A tyrosine on one of the target's helices sits among prolines, a leucine and a phenylalanine, making a largely hydrophobic site with an arginine-bearing loop nearby. The target is a dephospho-CoA kinase/protein folding accessory domain-containing protein from Stappiaceae, possibly just one domain of it.

Target sequence: MAIKLFSHDPDWIKQAELLIFDLSRLLGDKASRIDHVGSTAVPGLSAKPKLHIDITLRPDIEPVSLCPPFYLFGYANPGIVRREGEIQLTRPAGRRMFPYLPCGRPTLMAHRLCLCRSGRTASRHRRNFRDALRSDPVTAANYQQLKQELVARFGPAEDWERYNSGKTSFITNVLSQLRT

Starting design, a three-helix minibinder of 69 residues: MEEDTEEELEKSFEIFDEIEEIMEKILKEGKLSIDEIMKIASEIFESSKPKKLVEFYEKVKEILKSFLK

Backbone model:
Amino acid sequence: MAIKLFSHDPDWIKQAELLIFDLSRLLGDKASRIDHVGSTAVPGLSAKPKLHIDITLRPDIEPVSLCPPFYLFGYANPGIVRREGEIQLTRPAGRRMFPYLPCGRPTLMAHRLCLCRSGRTASRHRRNFRDALRSDPVTAANYQQLKQELVARFGPAEDWERYNSGKTSFITNVLSQLRT
Amino acid sequence: MEEDTEEELEKSFEIFDEIEEIMEKILKEGKLSIDEIMKIASEIFESSKPKKLVEFYEKVKEILKSFLK
Repeated sequence: MAIKLFSHDPDWIKQAELLIFDLSRLLGDKASRIDHVGSTAVPGLSAKPKLHIDITLRPDIEPVSLCPPFYLFGYANPGIVRREGEIQLTRPAGRRMFPYLPCGRPTLMAHRLCLCRSGRTASRHRRNFRDALRSDPVTAANYQQLKQELVARFGPAEDWERYNSGKTSFITNVLSQLRT
Repeated sequence: MEEDTEEELEKSFEIFDEIEEIMEKILKEGKLSIDEIMKIASEIFESSKPKKLVEFYEKVKEILKSFLK
């Protein structure tokens, strides 16, 4: 899988809104909130064309308990262990969105769901970082430049680990400057 | 669950397409709610503990199909 950034497409936010609406119908009160996070959630910010959606569950629901229903909806678990017991589920591009798509089930772009426990730090940090980039175009431009440099440096070897870890210092610094 | 082979992934996609058609019909006919379908999926997974996705989908298809007769 190539490490490549694309210019932000406004349709990414529209697709995320459609997905979140359908997930809300599907989950009902099992989800306390569902959030579009990551670079695709920031207008104008170049990104890999893969949506990142955080589903925050009620405290009485264990994230793992929702894996079988999501397998039924075409999601797979990539086997990656995440902070705070979060479960990631992925869906490739081009597959139909059963059965909650109103317009005859158009395909959606590739996306990742993160099933999150209530009140946890990792999901809050993702929202706060998104909001910081949305509200500060200079910071968003600096982040985009960093990502472009990481792609140039680590993209040819497809070094996803170094690409992803190369963002950590920037993200931590932005978050440390926020009043929470 | 165990990693699927290429053949198993292809079969999973075929069964998943069939499951989608079955679920559409169930929902349209009001035989089950989406919540009930989700509960059934969880119960199948817990009771059968499938090792592969294709195995899970085969069981789900069998059970859901019984609601349509």

All structures and binding outcomes here are computed predictions, and none comes from an experiment. Every mutation is in the binder, and each variant is built from, and compared with, the best design so far.

## Positions 13, 53 and 56

Problem: Do Phe13 to Ala, Leu53 to Phe and Phe56 to Asn hurt predicted binding?

Solution: Yes, they do. In the starting design, Phe13 rests against the target's Arg95, Leu53 against its Tyr71, and Phe56 against its Pro68 and Tyr71. The variant cannot be placed reliably, so its contacts are unknown. Losing two aromatic rings may cost hydrophobic packing, but no single mutation can be blamed.

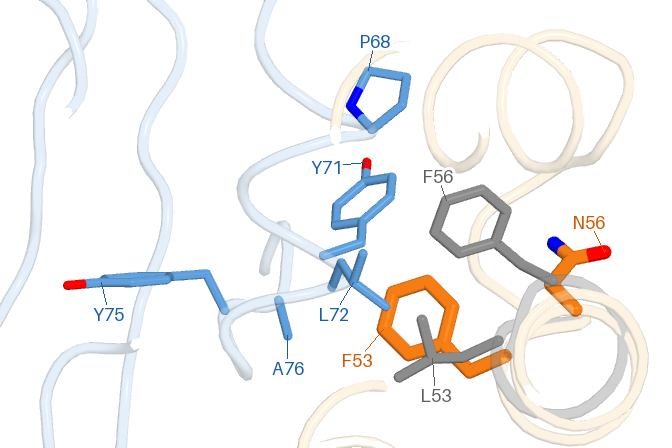
Leu53 to Phe and Phe56 to Asn near the target's Pro68 and Tyr71, with old side chains gray, new ones orange and target residues blue. These views use one predicted model apiece and draw its polar contacts as dashes; the text follows the consensus of the predictions, so the two can differ.

## Positions 20, 24 and 57

Problem: How do Glu20 to Lys, Glu24 to Lys and Tyr57 to Phe affect recognition of the target?

Solution: Predicted recognition suffers, again without a trustworthy pose. Originally, both glutamates touch the target's Phe98, Glu20 forms a salt bridge with its Arg96, and Tyr57 hydrogen-bonds to the backbone of its Tyr71. Lysines may be repelled by the arginine-bearing loop, and phenylalanine lacks tyrosine's hydroxyl. Either could matter.

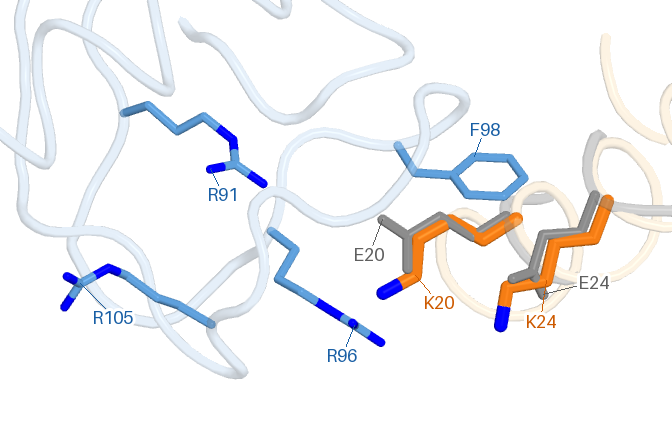
Glu20 to Lys and Glu24 to Lys near the target's Arg91, Arg96 and Phe98.

## Positions 37 and 42

Problem: Is the variant with Ile37 to Trp and Ser42 to Trp predicted to be the better binder?

Solution: No, it is predicted to be worse. Light contacts become fuller ones, with Trp37 against the target's Leu72 and Trp42 against its Ser65, Pro68 and Pro69. However, the binder's Phe16, Met23 and Phe56 each lose a contact. The bulky rings may shift the binder at the expense of existing packing.

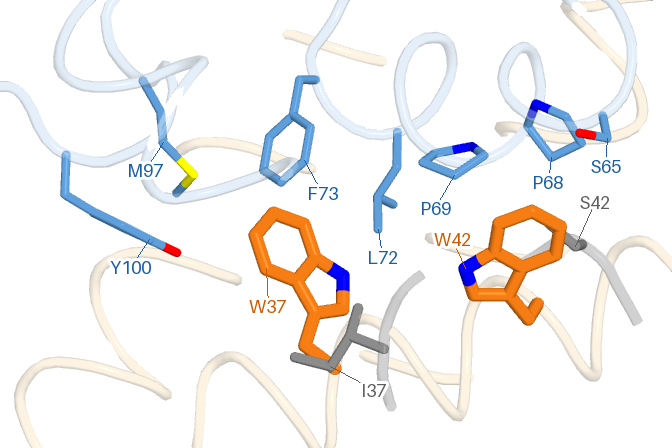
Ser42 to Trp and Ile37 to Trp near the target's Ser65, Pro68, Pro69 and Leu72.

## Position 57

Problem: Up, down or flat: predicted binding after Tyr57 to Arg?

Solution: Up, by a large margin. Tyr57 lies against the target's Tyr71 and hydrogen-bonds to its backbone. Arg57 keeps a bond to that backbone, adds one to the backbone of the target's Tyr75, and packs against its Gly74. Arginine's long reach and several hydrogen-bond donors probably suit the carbonyls at this helix end. The binder's Glu20 also gains a salt bridge with the target's Arg91. Arg57 is carried forward.

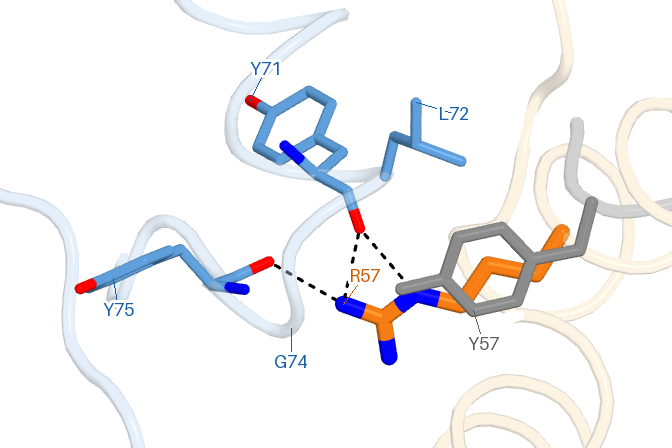
Tyr57 to Arg near the target's Tyr71, Gly74 and Tyr75.

## Positions 20 and 42

Problem: Do Glu20 to Phe and Ser42 to Thr make this a weaker binder?

Solution: Not weaker; it is predicted to be stronger, in fact. Glu20's salt bridges with the target's Arg91 and Arg96 give way to Phe20 lying along its Arg96, Met97, Phe98 and Pro99. Thr42, like the serine before it, only grazes the target's Pro68 and Pro69. Broad nonpolar contact may be worth more here than charge pairing, though this variant cannot separate the two mutations. Both are carried forward.

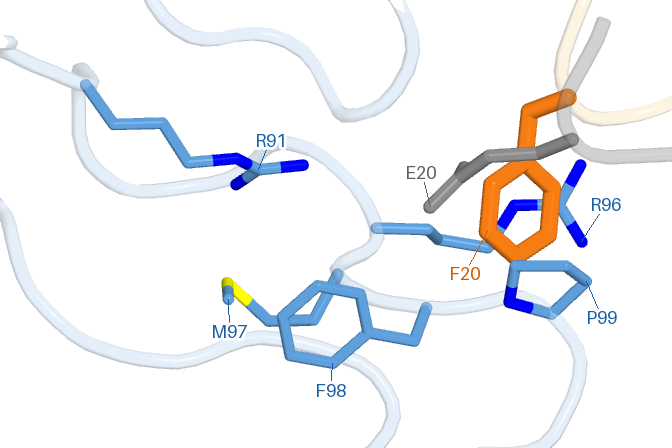
Glu20 to Phe near the target's Arg91, Arg96, Met97, Phe98 and Pro99.

## Positions 29 and 63

Problem: Do Glu29 to Lys and Ile63 to Val hurt binding?

Solution: No, predicted binding is essentially unchanged. Neither position, on the first and third helices respectively, keeps in contact with the target before or after. Neither mutation is kept.

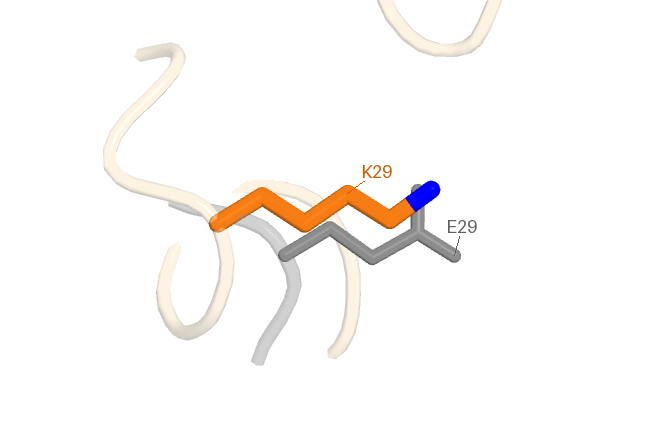
Glu29 to Lys, with no target residue close enough to draw.

## Positions 20, 42 and 56

Problem: What is the effect of Phe20 to Asn, Thr42 to Ser and Phe56 to Tyr on recognition?

Solution: Predicted recognition suffers badly. Of Phe20's partners on the target loop, Asn20 retains only Pro99, which the binder's Met23 and Leu27 both lose. Ser42 remains a glancing contact. Tyr56 still packs against the target's Pro68 and Tyr71 and adds a hydrogen bond to the Pro68 backbone. Reduced loop coverage is a plausible cause, but the new hydroxyl could also be costly.

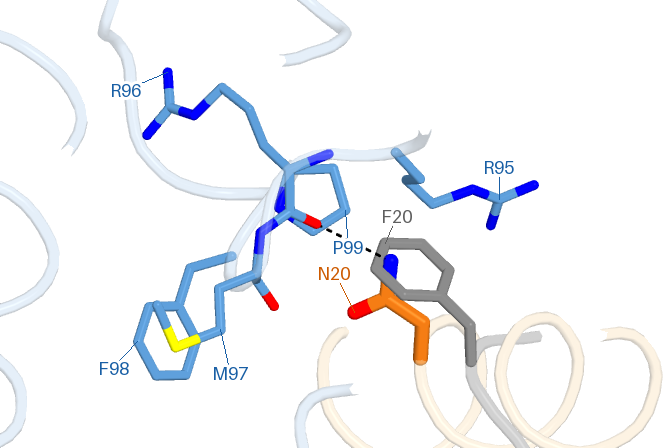
Phe20 to Asn near the target's Arg96, Met97, Phe98 and Pro99.

## Position 20

Problem: Is the Phe20 to Thr variant predicted to be the better binder?

Solution: No, it is predicted to be worse. Where Phe20 spans the target's loop from Arg96 to Pro99, Thr20 merely brushes Arg96. The binder's Met23 also trades the target's Pro99 for its Phe98. This lone mutation shows that Phe20 contributes, probably by offering a broad surface that a short, polar side chain cannot.

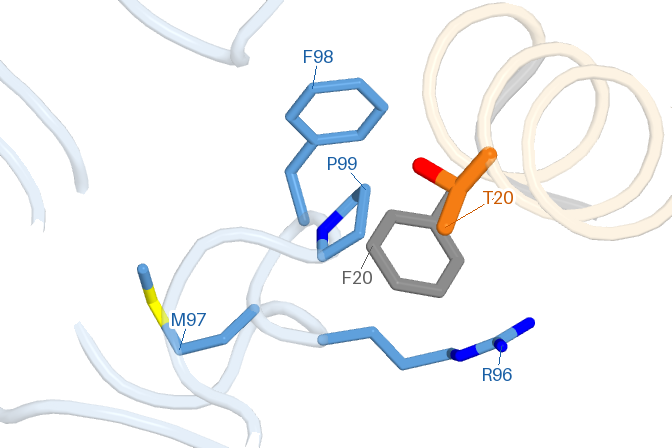
Phe20 to Thr near the target's Arg96, Met97, Phe98 and Pro99.

## Positions 3 and 31

Problem: Up, down or flat: predicted binding after Glu3 to Lys and Lys31 to Leu?

Solution: Flat. Both sit in binder loops. Position 3 skims the target's Pro78 with either charge, and position 31 has no lasting contact. The binder's Phe56 loses touch with the target's Pro68, at no evident cost. Neither mutation is kept.

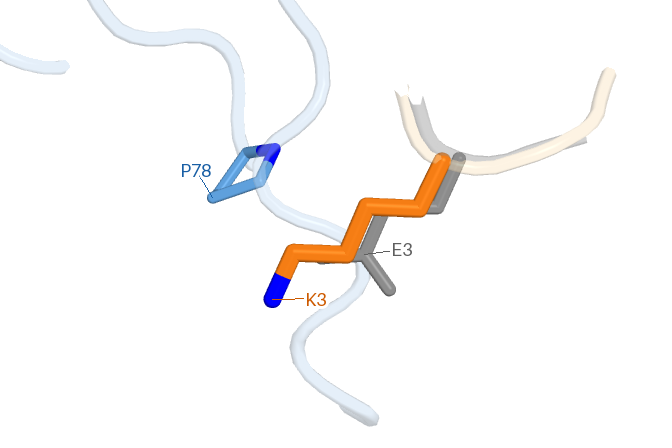
Glu3 to Lys near the target's Pro78.

## Position 29

Problem: Does Glu29 to Lys, on its own, make this a weaker binder?

Solution: Not weaker, just equivalent in the prediction. Neither side chain holds a contact with the target, which likely explains why reversing the charge matters so little. The mutation is set aside.

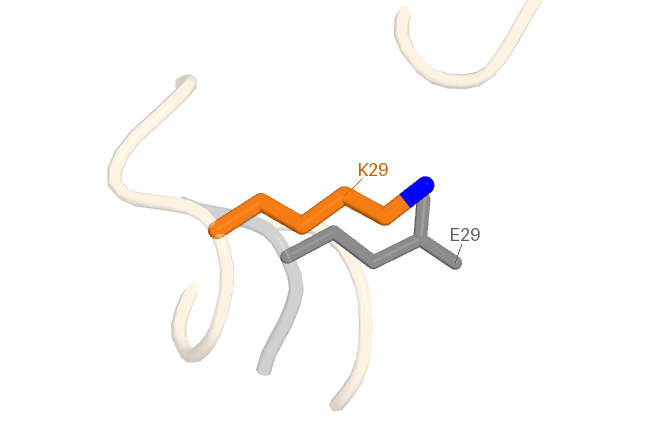
Glu29 to Lys, with no target residue within drawing range.

## Position 45

Problem: Does Phe45 to Tyr hurt binding?

Solution: No, predicted binding stays about the same. Both rings reach from the second helix to the target's Pro68 and Tyr71. The hydroxyl seems to be accommodated without finding a partner on the target. Phe45 stays.

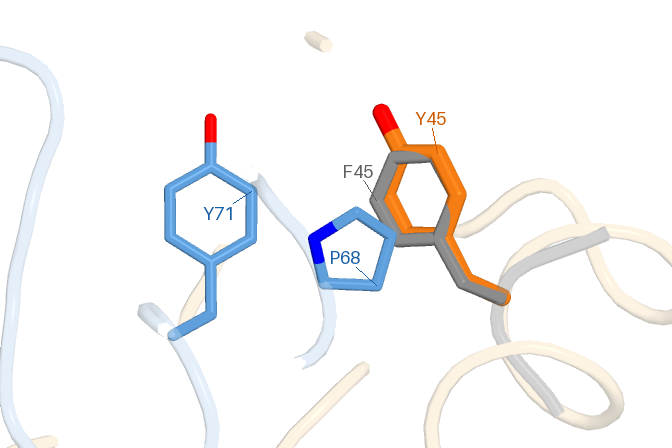
Phe45 to Tyr near the target's Pro68 and Tyr71.

## Position 35

Problem: How does Asp35 to Glu affect recognition?

Solution: Predicted recognition looks essentially the same. The mutation lengthens an acidic side chain on the second helix, but neither form engages the target steadily. Asp35 stays.

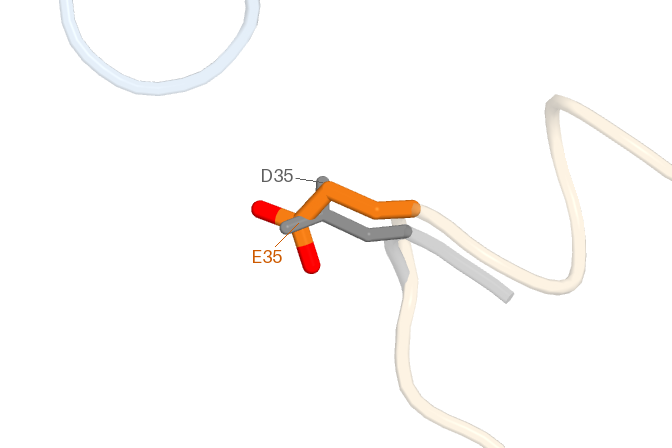
Asp35 to Glu, with no target residue near enough to show.

## Positions 34 and 38

Problem: Is the variant with Ile34 to His and Met38 to Phe predicted to be the better binder?

Solution: No, it is predicted to be worse. Ile34 packs against the target's Phe73 and Tyr100, whereas His34 meets its Leu26 and Leu101 and hydrogen-bonds to its Pro99 backbone. Phe38 keeps methionine's contacts with the target's Leu26, Pro69 and Phe73, and adds its Leu27 and Leu66. Meanwhile, the binder's Glu24 loses a salt bridge with the target's Arg96, and Ile37 parts from the target's Leu72. This hydrophobic patch may prefer aliphatic side chains to rigid rings, though neither mutation is isolated.

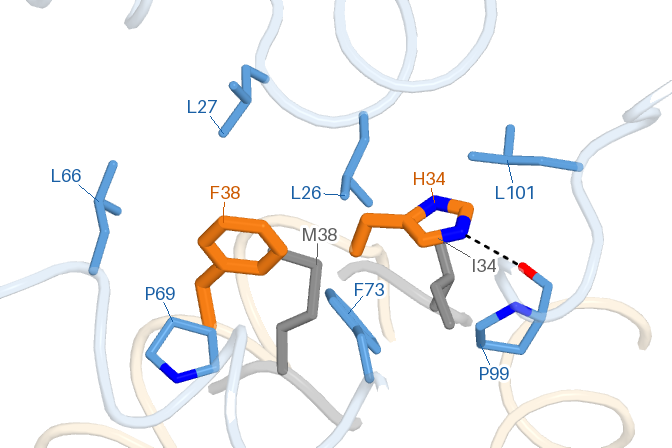
Met38 to Phe and Ile34 to His near the target's Leu26, Pro69, Phe73, Pro99 and Leu101.

## Position 56

Problem: Up, down or flat: predicted binding after Phe56 to Met?

Solution: Down, and steeply. Met56 touches the target's Pro68 and Tyr71 just as Phe56 does, so its own contacts do not explain the drop. A flat, rigid phenyl ring may fit these partners better than a flexible chain. Farther away, the binder's Phe16, Glu24 and Leu27 lose contacts with the target's Arg95, Arg96 and Pro99, respectively.

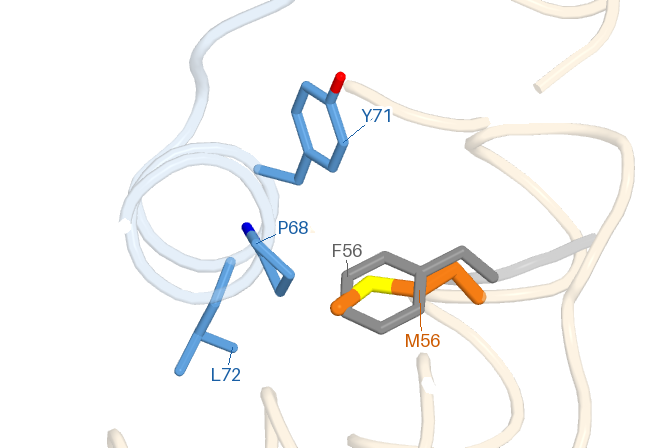
Phe56 to Met near the target's Pro68, Tyr71 and Leu72.

## Position 37

Problem: Does Ile37 to Arg make this a weaker binder?

Solution: Yes, it is predicted to be far weaker. Ile37 rests on the target's Leu72, but the variant adopts a different pose, with Arg37 against the target's Phe98. A long, charged side chain is probably hard to accommodate beside that leucine.

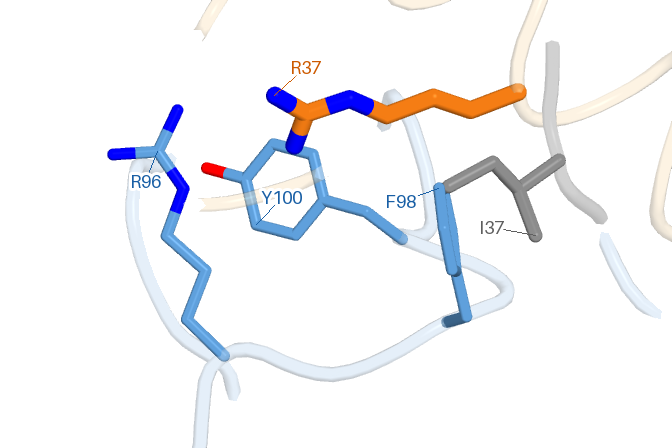
Ile37 to Arg, with the old binder laid onto the new pose, near the target's Arg96, Phe98 and Tyr100.

## Positions 29, 37 and 47

Problem: Do Glu29 to Lys, Ile37 to Leu and Ser47 to Lys hurt binding?

Solution: No, they are predicted to help. Positions 29 and 47 stay clear of the target, Leu37 touches its Leu72 more lightly than isoleucine does, and the binder's Ile34 gains contact with the target's Leu26. These contacts offer little explanation. Glu29 to Lys is neutral alone, which points toward the other mutations or the combination. All three are carried forward.

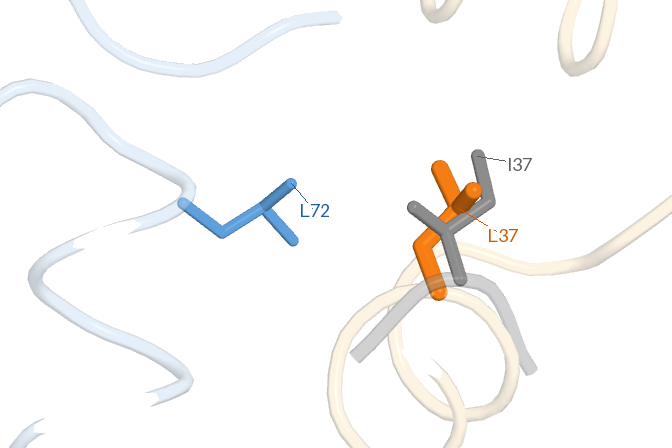
Ile37 to Leu near the target's Leu72.

## Positions 9, 16 and 41

Problem: How do Leu9 to Met, Phe16 to Leu and Ala41 to Leu affect recognition?

Solution: Predicted recognition suffers. Phe16 spans the target's Leu72, Phe73, Gly74 and Arg95, while Leu16 reaches only Leu72. Met9 loses a faint contact with the target's Ala76, and Leu41 adds the target's Pro69 to its Leu72 contact. The binder's Arg57 also comes off the target's Gly74. Losing the ring at 16 is a likely cause, though crowding at 41 remains possible.

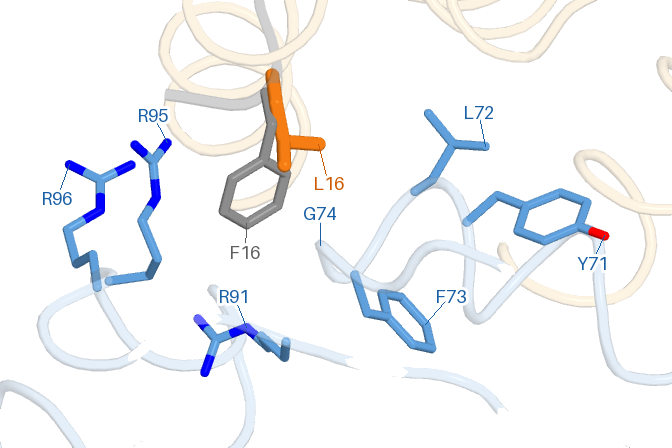
Phe16 to Leu near the target's Leu72, Phe73, Gly74 and Arg95.

## What this target wants

The best design overall carries Glu20 to Phe, Glu29 to Lys, Ile37 to Leu, Ser42 to Thr, Ser47 to Lys and Tyr57 to Arg. It is predicted to bind far better than the starting design, with a confidently modelled interface.

Final sequence: MEEDTEEELEKSFEIFDEIFEIMEKILKKGKLSIDELMKIATEIFEKSKPKKLVEFREKVKEILKSFLK

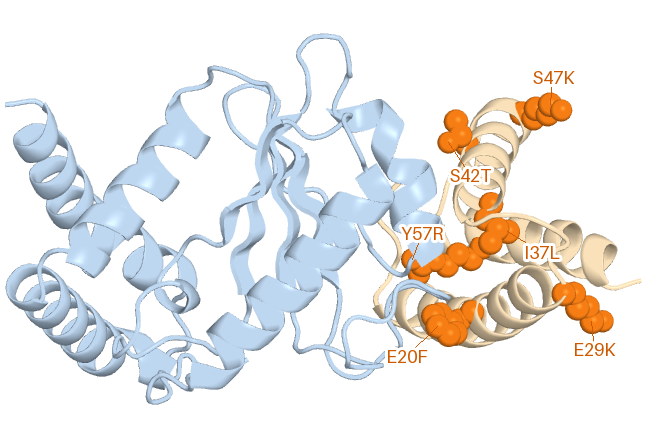
The whole final complex, with the target pale blue, the binder pale orange and side chains that differ from the start as orange spheres.

The predictions favor three binder residues most clearly, each tested by a single mutation. Arg57 hydrogen-bonds to the backbone of the target's Tyr71 and Tyr75, Phe56 packs against its Pro68 and Tyr71, and Phe20 covers its Arg96, Phe98 and Pro99.

With less direct evidence, they favor an aromatic ring at binder position 16 and aliphatic side chains at 34, 37 and 38, facing the target's patch around Leu72 and Phe73. Position 45 accepts phenylalanine or tyrosine. In the final model, the binder's Asp17 and Glu24 also form salt bridges with the target's Arg95 and Arg96.

The predictions argue against short polar residues at binder position 20, methionine at 56 and arginine at 37. They also disfavor, at least in the combinations tried, tryptophans at 37 and 42 and lysines facing the target's arginine-bearing loop. Extra contacts alone are a poor guide, since several variants gain them and are still predicted to bind worse.